# Tuning a minibinder against an Lrp/AsnC regulator

The target is an archaeal Lrp/AsnC family transcriptional regulator.

Target sequence: MNESITAYVLIKTEVGKTDFVLKDILDIPKVSKGTMVTGDYDIVVEIVSDSVDDILSTVAQEIRQIRDVTETKTLIGTKLPSYSPRGNL

Starting binder: MSEEENMRELRRVLIAAVPKARERIAELRRNRGDDPRARELIRNLESMIEDFQDKLRELDRAA

Computed backbone of the complex, before any changes:
């Protein structure tokens, strides 16, 4: 079964730099989504690829190379999540 | 796909990801070991390996 791999990258930024980091992240070709979040992390990034090598390159060589990124944590999934539709019986 | 099938597939992906990241580290050390940028890439890859191994330990405890 050929399935895409989805990775979520949790990113901490320097104080006051989250907007700049997000703009740089969104220029990365393999990044499908990037969103500011609240909590212990400042940005959540989604990477969808057929290749673990693409995920490694995107995080290590592109995301973590951005100035003012202070920490990342990479969460790997194996397929689209099971949806939990709101309002279903 | 059942929850058990999802967990097995996730485990397979993580088991494959660790040696791929280690191979990249080894190549960086061989080719650019004294380069500060290469040392930073190695640290980034080591951090990713730690994330993957933490998840593998979690999956093993859930088994």

All structures and binding outcomes here are computer predictions, not measurements.

## Around the target's helical face

Round 1 tests R24L, and predicted affinity goes down. Arg24, on the binder's first helix, forms a salt bridge with target Asp53 and hydrogen bonds to that residue's backbone and to target Ser57. Leucine can make none of these bonds, which may be why the variant has no reliable pose. The starting binder remains the parent sequence, the best design so far.

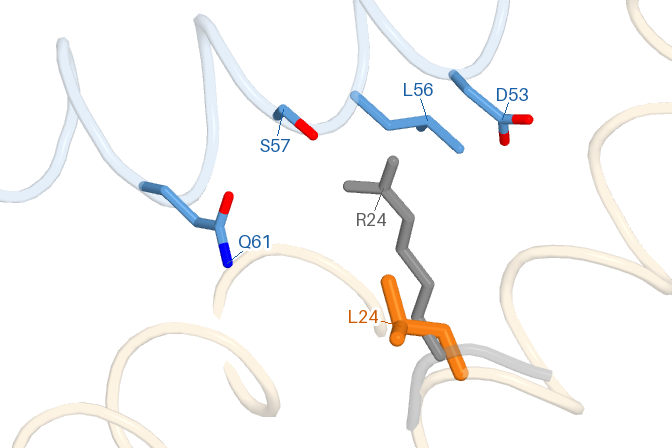
R24L overlaid on the parent's pose, with the old side chain gray, the new one orange and target Asp53, Leu56, Ser57 and Gln61 blue. Only one of the repeated predictions is pictured each time, with dashes for its possible hydrogen bonds; the discussion ignores those that don't recur across predictions.

In round 2, E40T is compared with the parent sequence, and its predicted binding is equivalent. Glu40, on the binder's second helix, only grazes target Arg64 and Gln65, and threonine grazes just Gln65. Little seems to be at stake here, and the mutation is dropped.

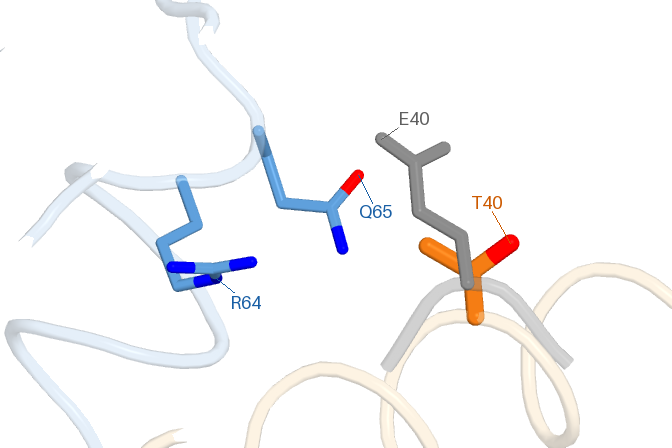
E40T beside target Arg64 and Gln65.

Round 3's binder, with A21V+F52L, is a weaker predicted hit and is discarded. Binder Ala21 and Phe52 meet at target Leu56 from separate helices, and Phe52 also covers target Thr74 and Ile76. The variant cannot be placed confidently. Valine may crowd this spot or leucine may underfill it, but neither mutation is tested alone.

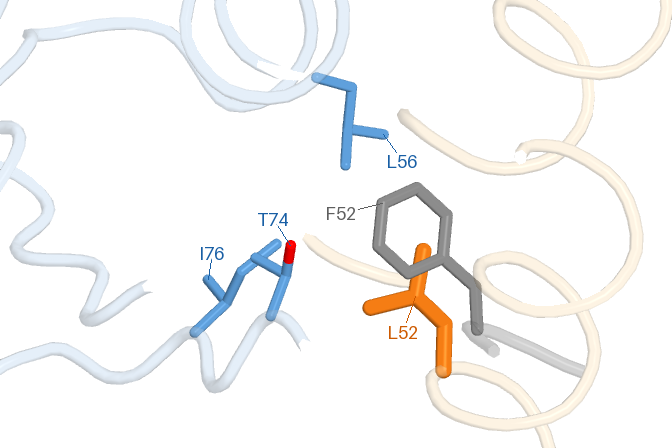
F52L with target Leu56, Thr74 and Ile76.

In round 4, M1D+N44S seems to leave predicted affinity where it was. The binder's first residue loses a faint touch on target Lys79. On the second helix, Ser44 preserves Asn44's packing against target Ala60 and Arg64 and its hydrogen bond to Arg64. The bond to the Ala60 backbone disappears, suggesting it is dispensable. Neither mutation is kept.

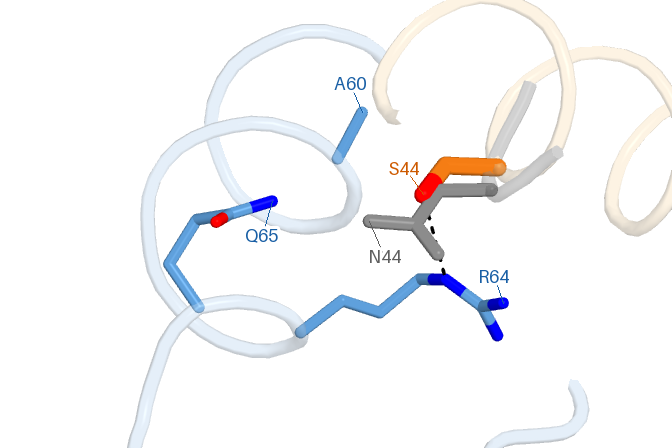
N44S near target Ala60, Arg64 and Gln65.

Round 5, E9L+R24W, gives parity in predicted affinity. Binder Leu9 rests on target Thr78, as Glu9 does in the parent. Trp24 exchanges arginine's polar bonds for packing across target Leu56, Ser57 and Gln61, so its broad ring may repay the loss. Among other shifts, binder Leu41 gains target Ala60 while binder Met48 loses target Thr74. The parent sequence stands.

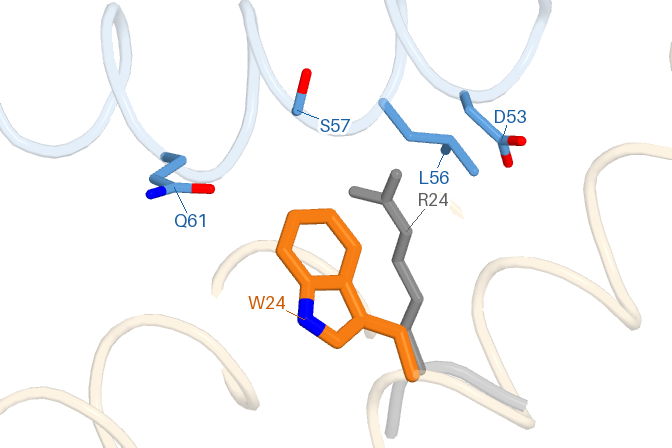
R24W among target Asp53, Leu56, Ser57 and Gln61.

## Along the target's strand and loop

In predicted binding, round 6's L14N is an improvement over the parent sequence. On the binder's first helix, Leu14 packs against target Ile76, whereas asparagine hydrogen bonds to its backbone. Binder Leu10 meanwhile loses its contact with Ile76. An amide may suit a spot where the strand exposes polar backbone groups, although the new bond need not be the cause. L14N is carried forward.

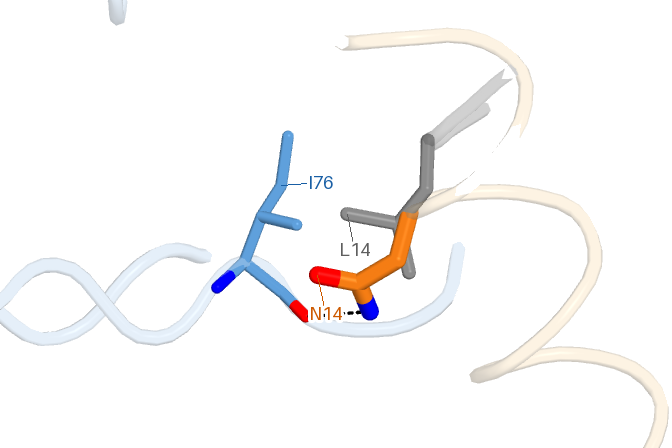
L14N beside target Ile76.

Round 7 tests V13I+L45V, and predicted affinity stays flat. Binder Ile13 extends valine's contact with target Ile76 to Thr78. Shortening binder Leu45, however, reduces packing on target Leu56 and Ala60 to a light touch on Ala60. Elsewhere, binder Met48 reaches target Ile55, and binder Asn14 loses its hydrogen bond. Gains and losses may cancel, and the pair is dropped.

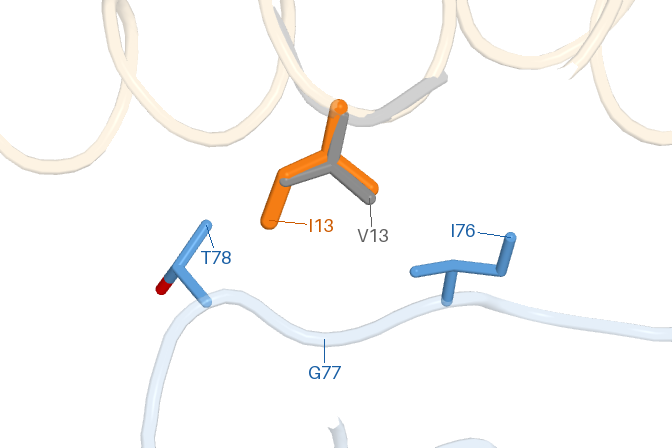
V13I with target Ile76, Gly77 and Thr78.

In round 8, L10Y+D51E is compared with the parent sequence, and its predicted binding is far worse. Binder Leu10 lies against target Gly77 and Thr78, while binder Asp51 packs against target Lys73 and hydrogen bonds to the Thr74 backbone. No convincing pose emerges for the variant. Tyrosine could be too bulky for the loop, or glutamate too long for the backbone bond. Both are discarded.

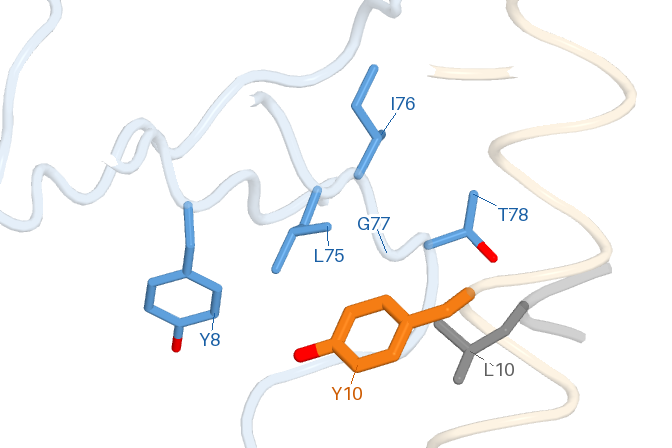
L10Y near target Tyr8 and Leu75 through Thr78.

Round 9's binder, with K55Q, is a stronger predicted hit. Lys55, on the binder's second helix, has no lasting contact with the target, but glutamine settles against target Leu75. A neutral side chain may sit more comfortably beside this hydrophobic residue. Binder Asn14 loses its bond to the target Ile76 backbone, so that bond appears inessential. K55Q joins the parent sequence.

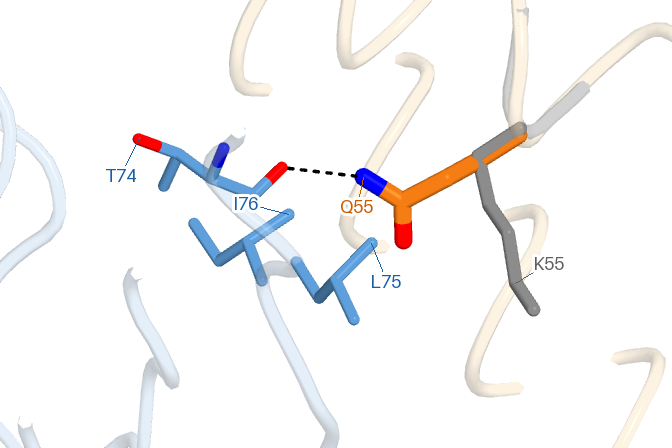
K55Q alongside target Thr74, Leu75 and Ile76.

## The helical face and the flanking loop

In round 10, R24F seems to leave predicted affinity lower. Phenylalanine gives up arginine's bonds to target Asp53 and Ser57 and packs against Ser57 alone. Its ring covers less of the target than tryptophan's, probably too little to compensate. The binder keeps Arg24.

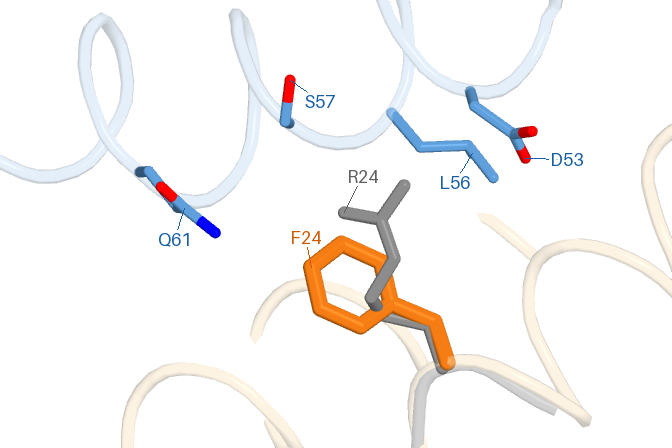
R24F among target Asp53, Leu56, Ser57 and Gln61.

Round 11, N6S+L41N, gives parity in predicted affinity. Binder Asn6 skims target Thr78 and Ser82, and serine skims only Thr78. Binder Asn41 leans on target Gln61 just as leucine does, suggesting that this contact needs no hydrophobic side chain. Neither mutation is retained.

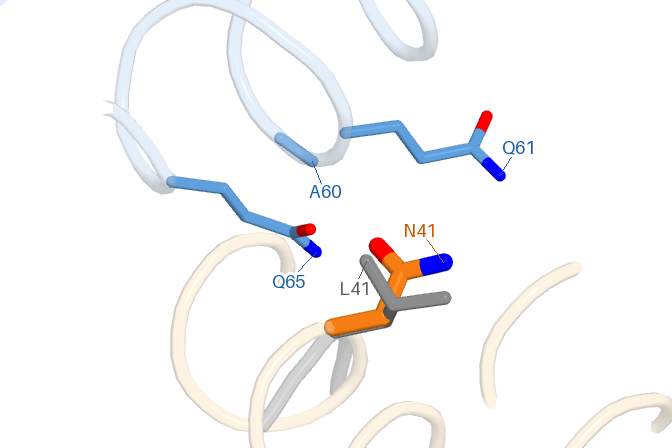
L41N near target Ala60, Gln61 and Gln65.

In predicted binding, round 12's N6Q+R24W improves on the parent sequence. The longer Gln6 turns a glancing contact with target Thr78 into packing, and Trp24 again trades polar bonds for coverage of target Leu56, Ser57 and Gln61. Binder Leu10 and Leu41 gain target Ile76 and Ala60, respectively. R24W only ties in round 5, with a different partner and parent, so neither mutation can be credited alone. Both are carried forward.

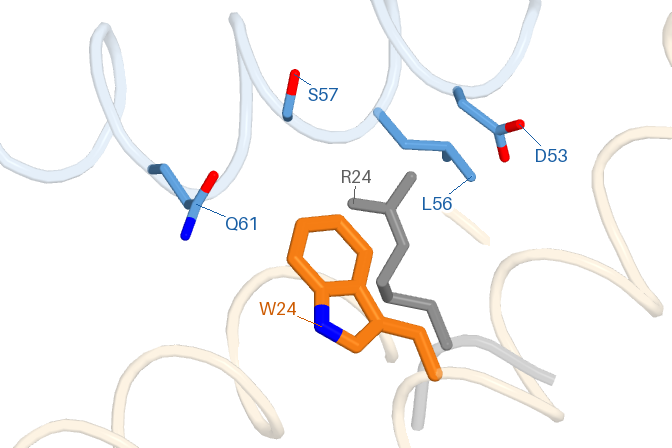
R24W facing target Asp53, Leu56, Ser57 and Gln61.

## The patch around target Ile76

Round 13 tests L10E+N14D, and predicted affinity falls sharply. Binder Leu10 and Asn14 both press against target Ile76, with Leu10 also covering Gly77 and Thr78. The variant finds no dependable pose. Stripping water from two carboxylates beside a hydrophobic patch is likely to be costly, though their separate effects are unknown. The pair is rejected.

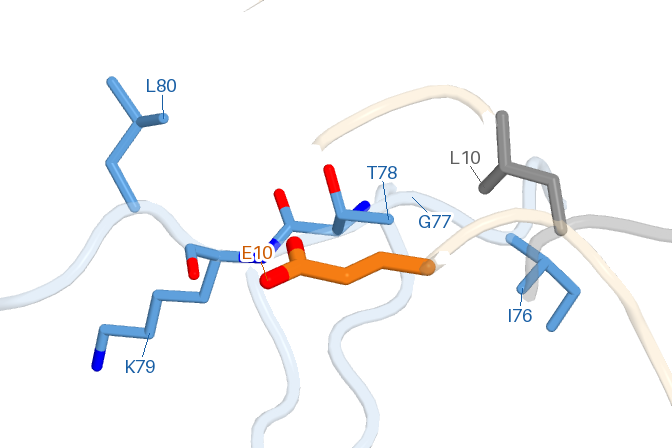
L10E overlaid on the parent's pose, with target Ile76 through Leu80.

In round 14, V13I is compared with the parent sequence, and its predicted binding is equivalent. Valine and isoleucine both contact target Ile5 and Ile76. The extra carbon finds no new partner, and the binder keeps Val13.

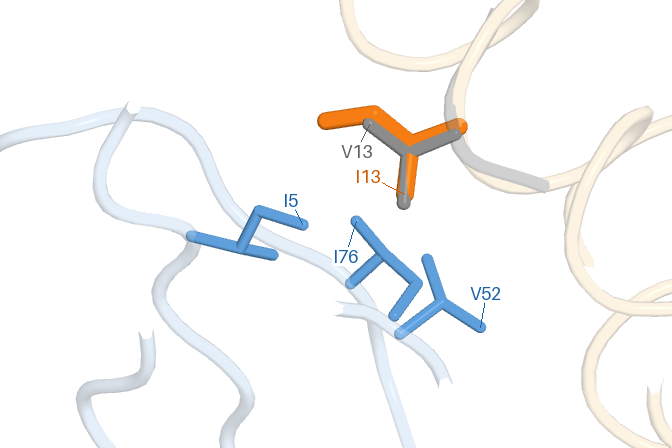
V13I with target Ile5, Val52 and Ile76.

## The polar rim

Round 15's binder, with K20R+S47I, is a stronger predicted hit. Binder Arg20 preserves lysine's packing on target Val52 and its salt bridge to Asp53. Binder Ser47 only brushes target Arg64 and Thr72, whereas isoleucine packs against Arg64, plausibly along its hydrocarbon stem. Binder Met48 also gains target Ile55. The added packing could explain the gain, but the mutations are not separated. Both join the parent sequence.

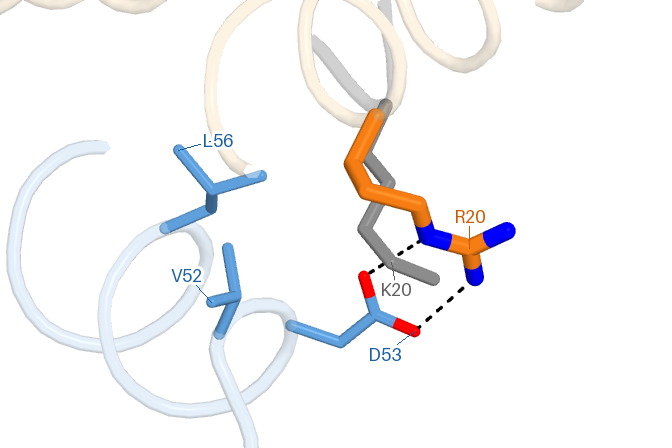
K20R beside target Val52, Asp53 and Leu56.

In round 16, V13I+L41T seems to leave predicted affinity unchanged. Binder Ile13 again repeats valine's contacts. Binder Thr41 retains target Gln61, loses Ala60 and hydrogen bonds to Gln65, which binder Glu40 now also packs against. The exchange looks even, and the parent sequence stands.

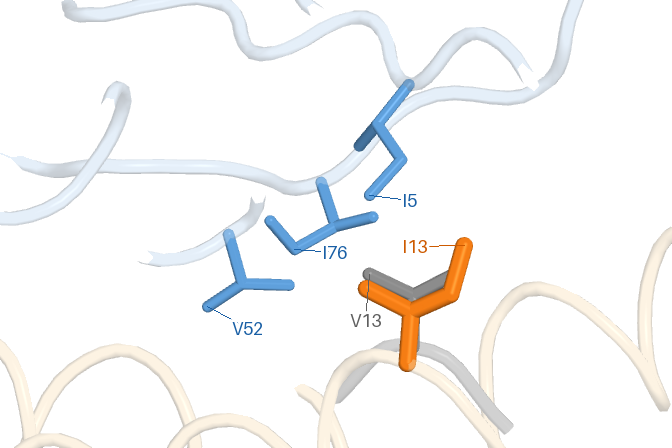
V13I near target Ile5, Val52 and Ile76.

Round 17, E9L, gives parity in predicted affinity. Binder Glu9 sits near the like charge of target Glu3, while leucine is neutral and only grazes target Thr78. The contacts do not explain why removing this repulsion brings no benefit. The mutation is dropped.

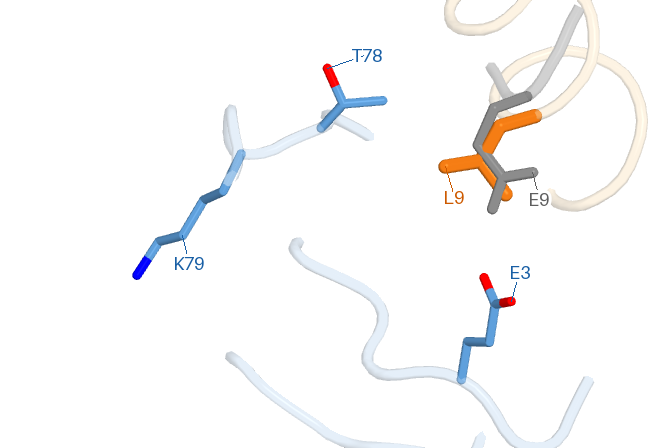
E9L with target Glu3, Thr78 and Lys79.

## The whole interface

The best design comes from round 15 and carries N6Q+L14N+K20R+R24W+S47I+K55Q. It is predicted to bind far better than the starting binder, with a confidently modelled interface.

Final sequence: MSEEEQMRELRRVNIAAVPRAREWIAELRRNRGDDPRARELIRNLEIMIEDFQDQLRELDRAA

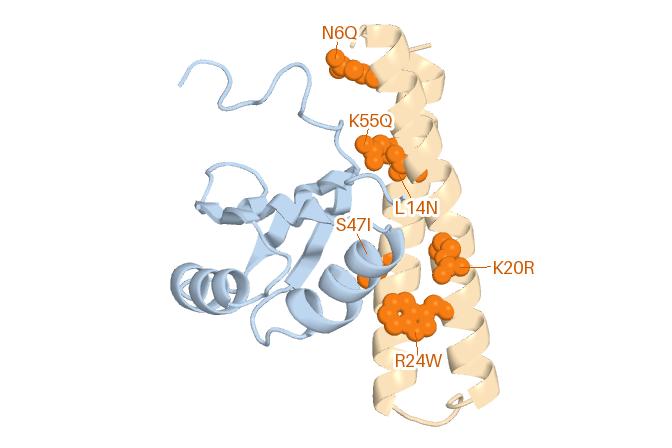
The final complex, with the target pale blue, the binder pale orange and side chains that differ from the start as orange spheres.

The predictions favor hydrophobic cover over target Leu56 and Ile76. Binder Ala21, Trp24, Leu45 and Met48 surround Leu56, binder Leu10 and Val13 cover Ile76, and binder Phe52 spans both. At binder position 24, they prefer arginine's polar bonds or tryptophan's broad ring to leucine or phenylalanine.

Along the target's strand, they favor neutral amides at binder positions 14 and 55. Binder Asp51 and Gln55 hydrogen bond to the backbone of target Thr74 and Ile76, respectively. At the rim, the favored binder has a positive residue at position 20 for target Asp53, Ile47 against target Arg64 and Gln6 against target Thr78. Binder positions 9, 40, 41 and 44 appear tolerant of the substitutions tried.

The predictions disfavor placing acids at binder positions 10 and 14 together, and resizing closely fitted side chains as in A21V+F52L or L10Y+D51E.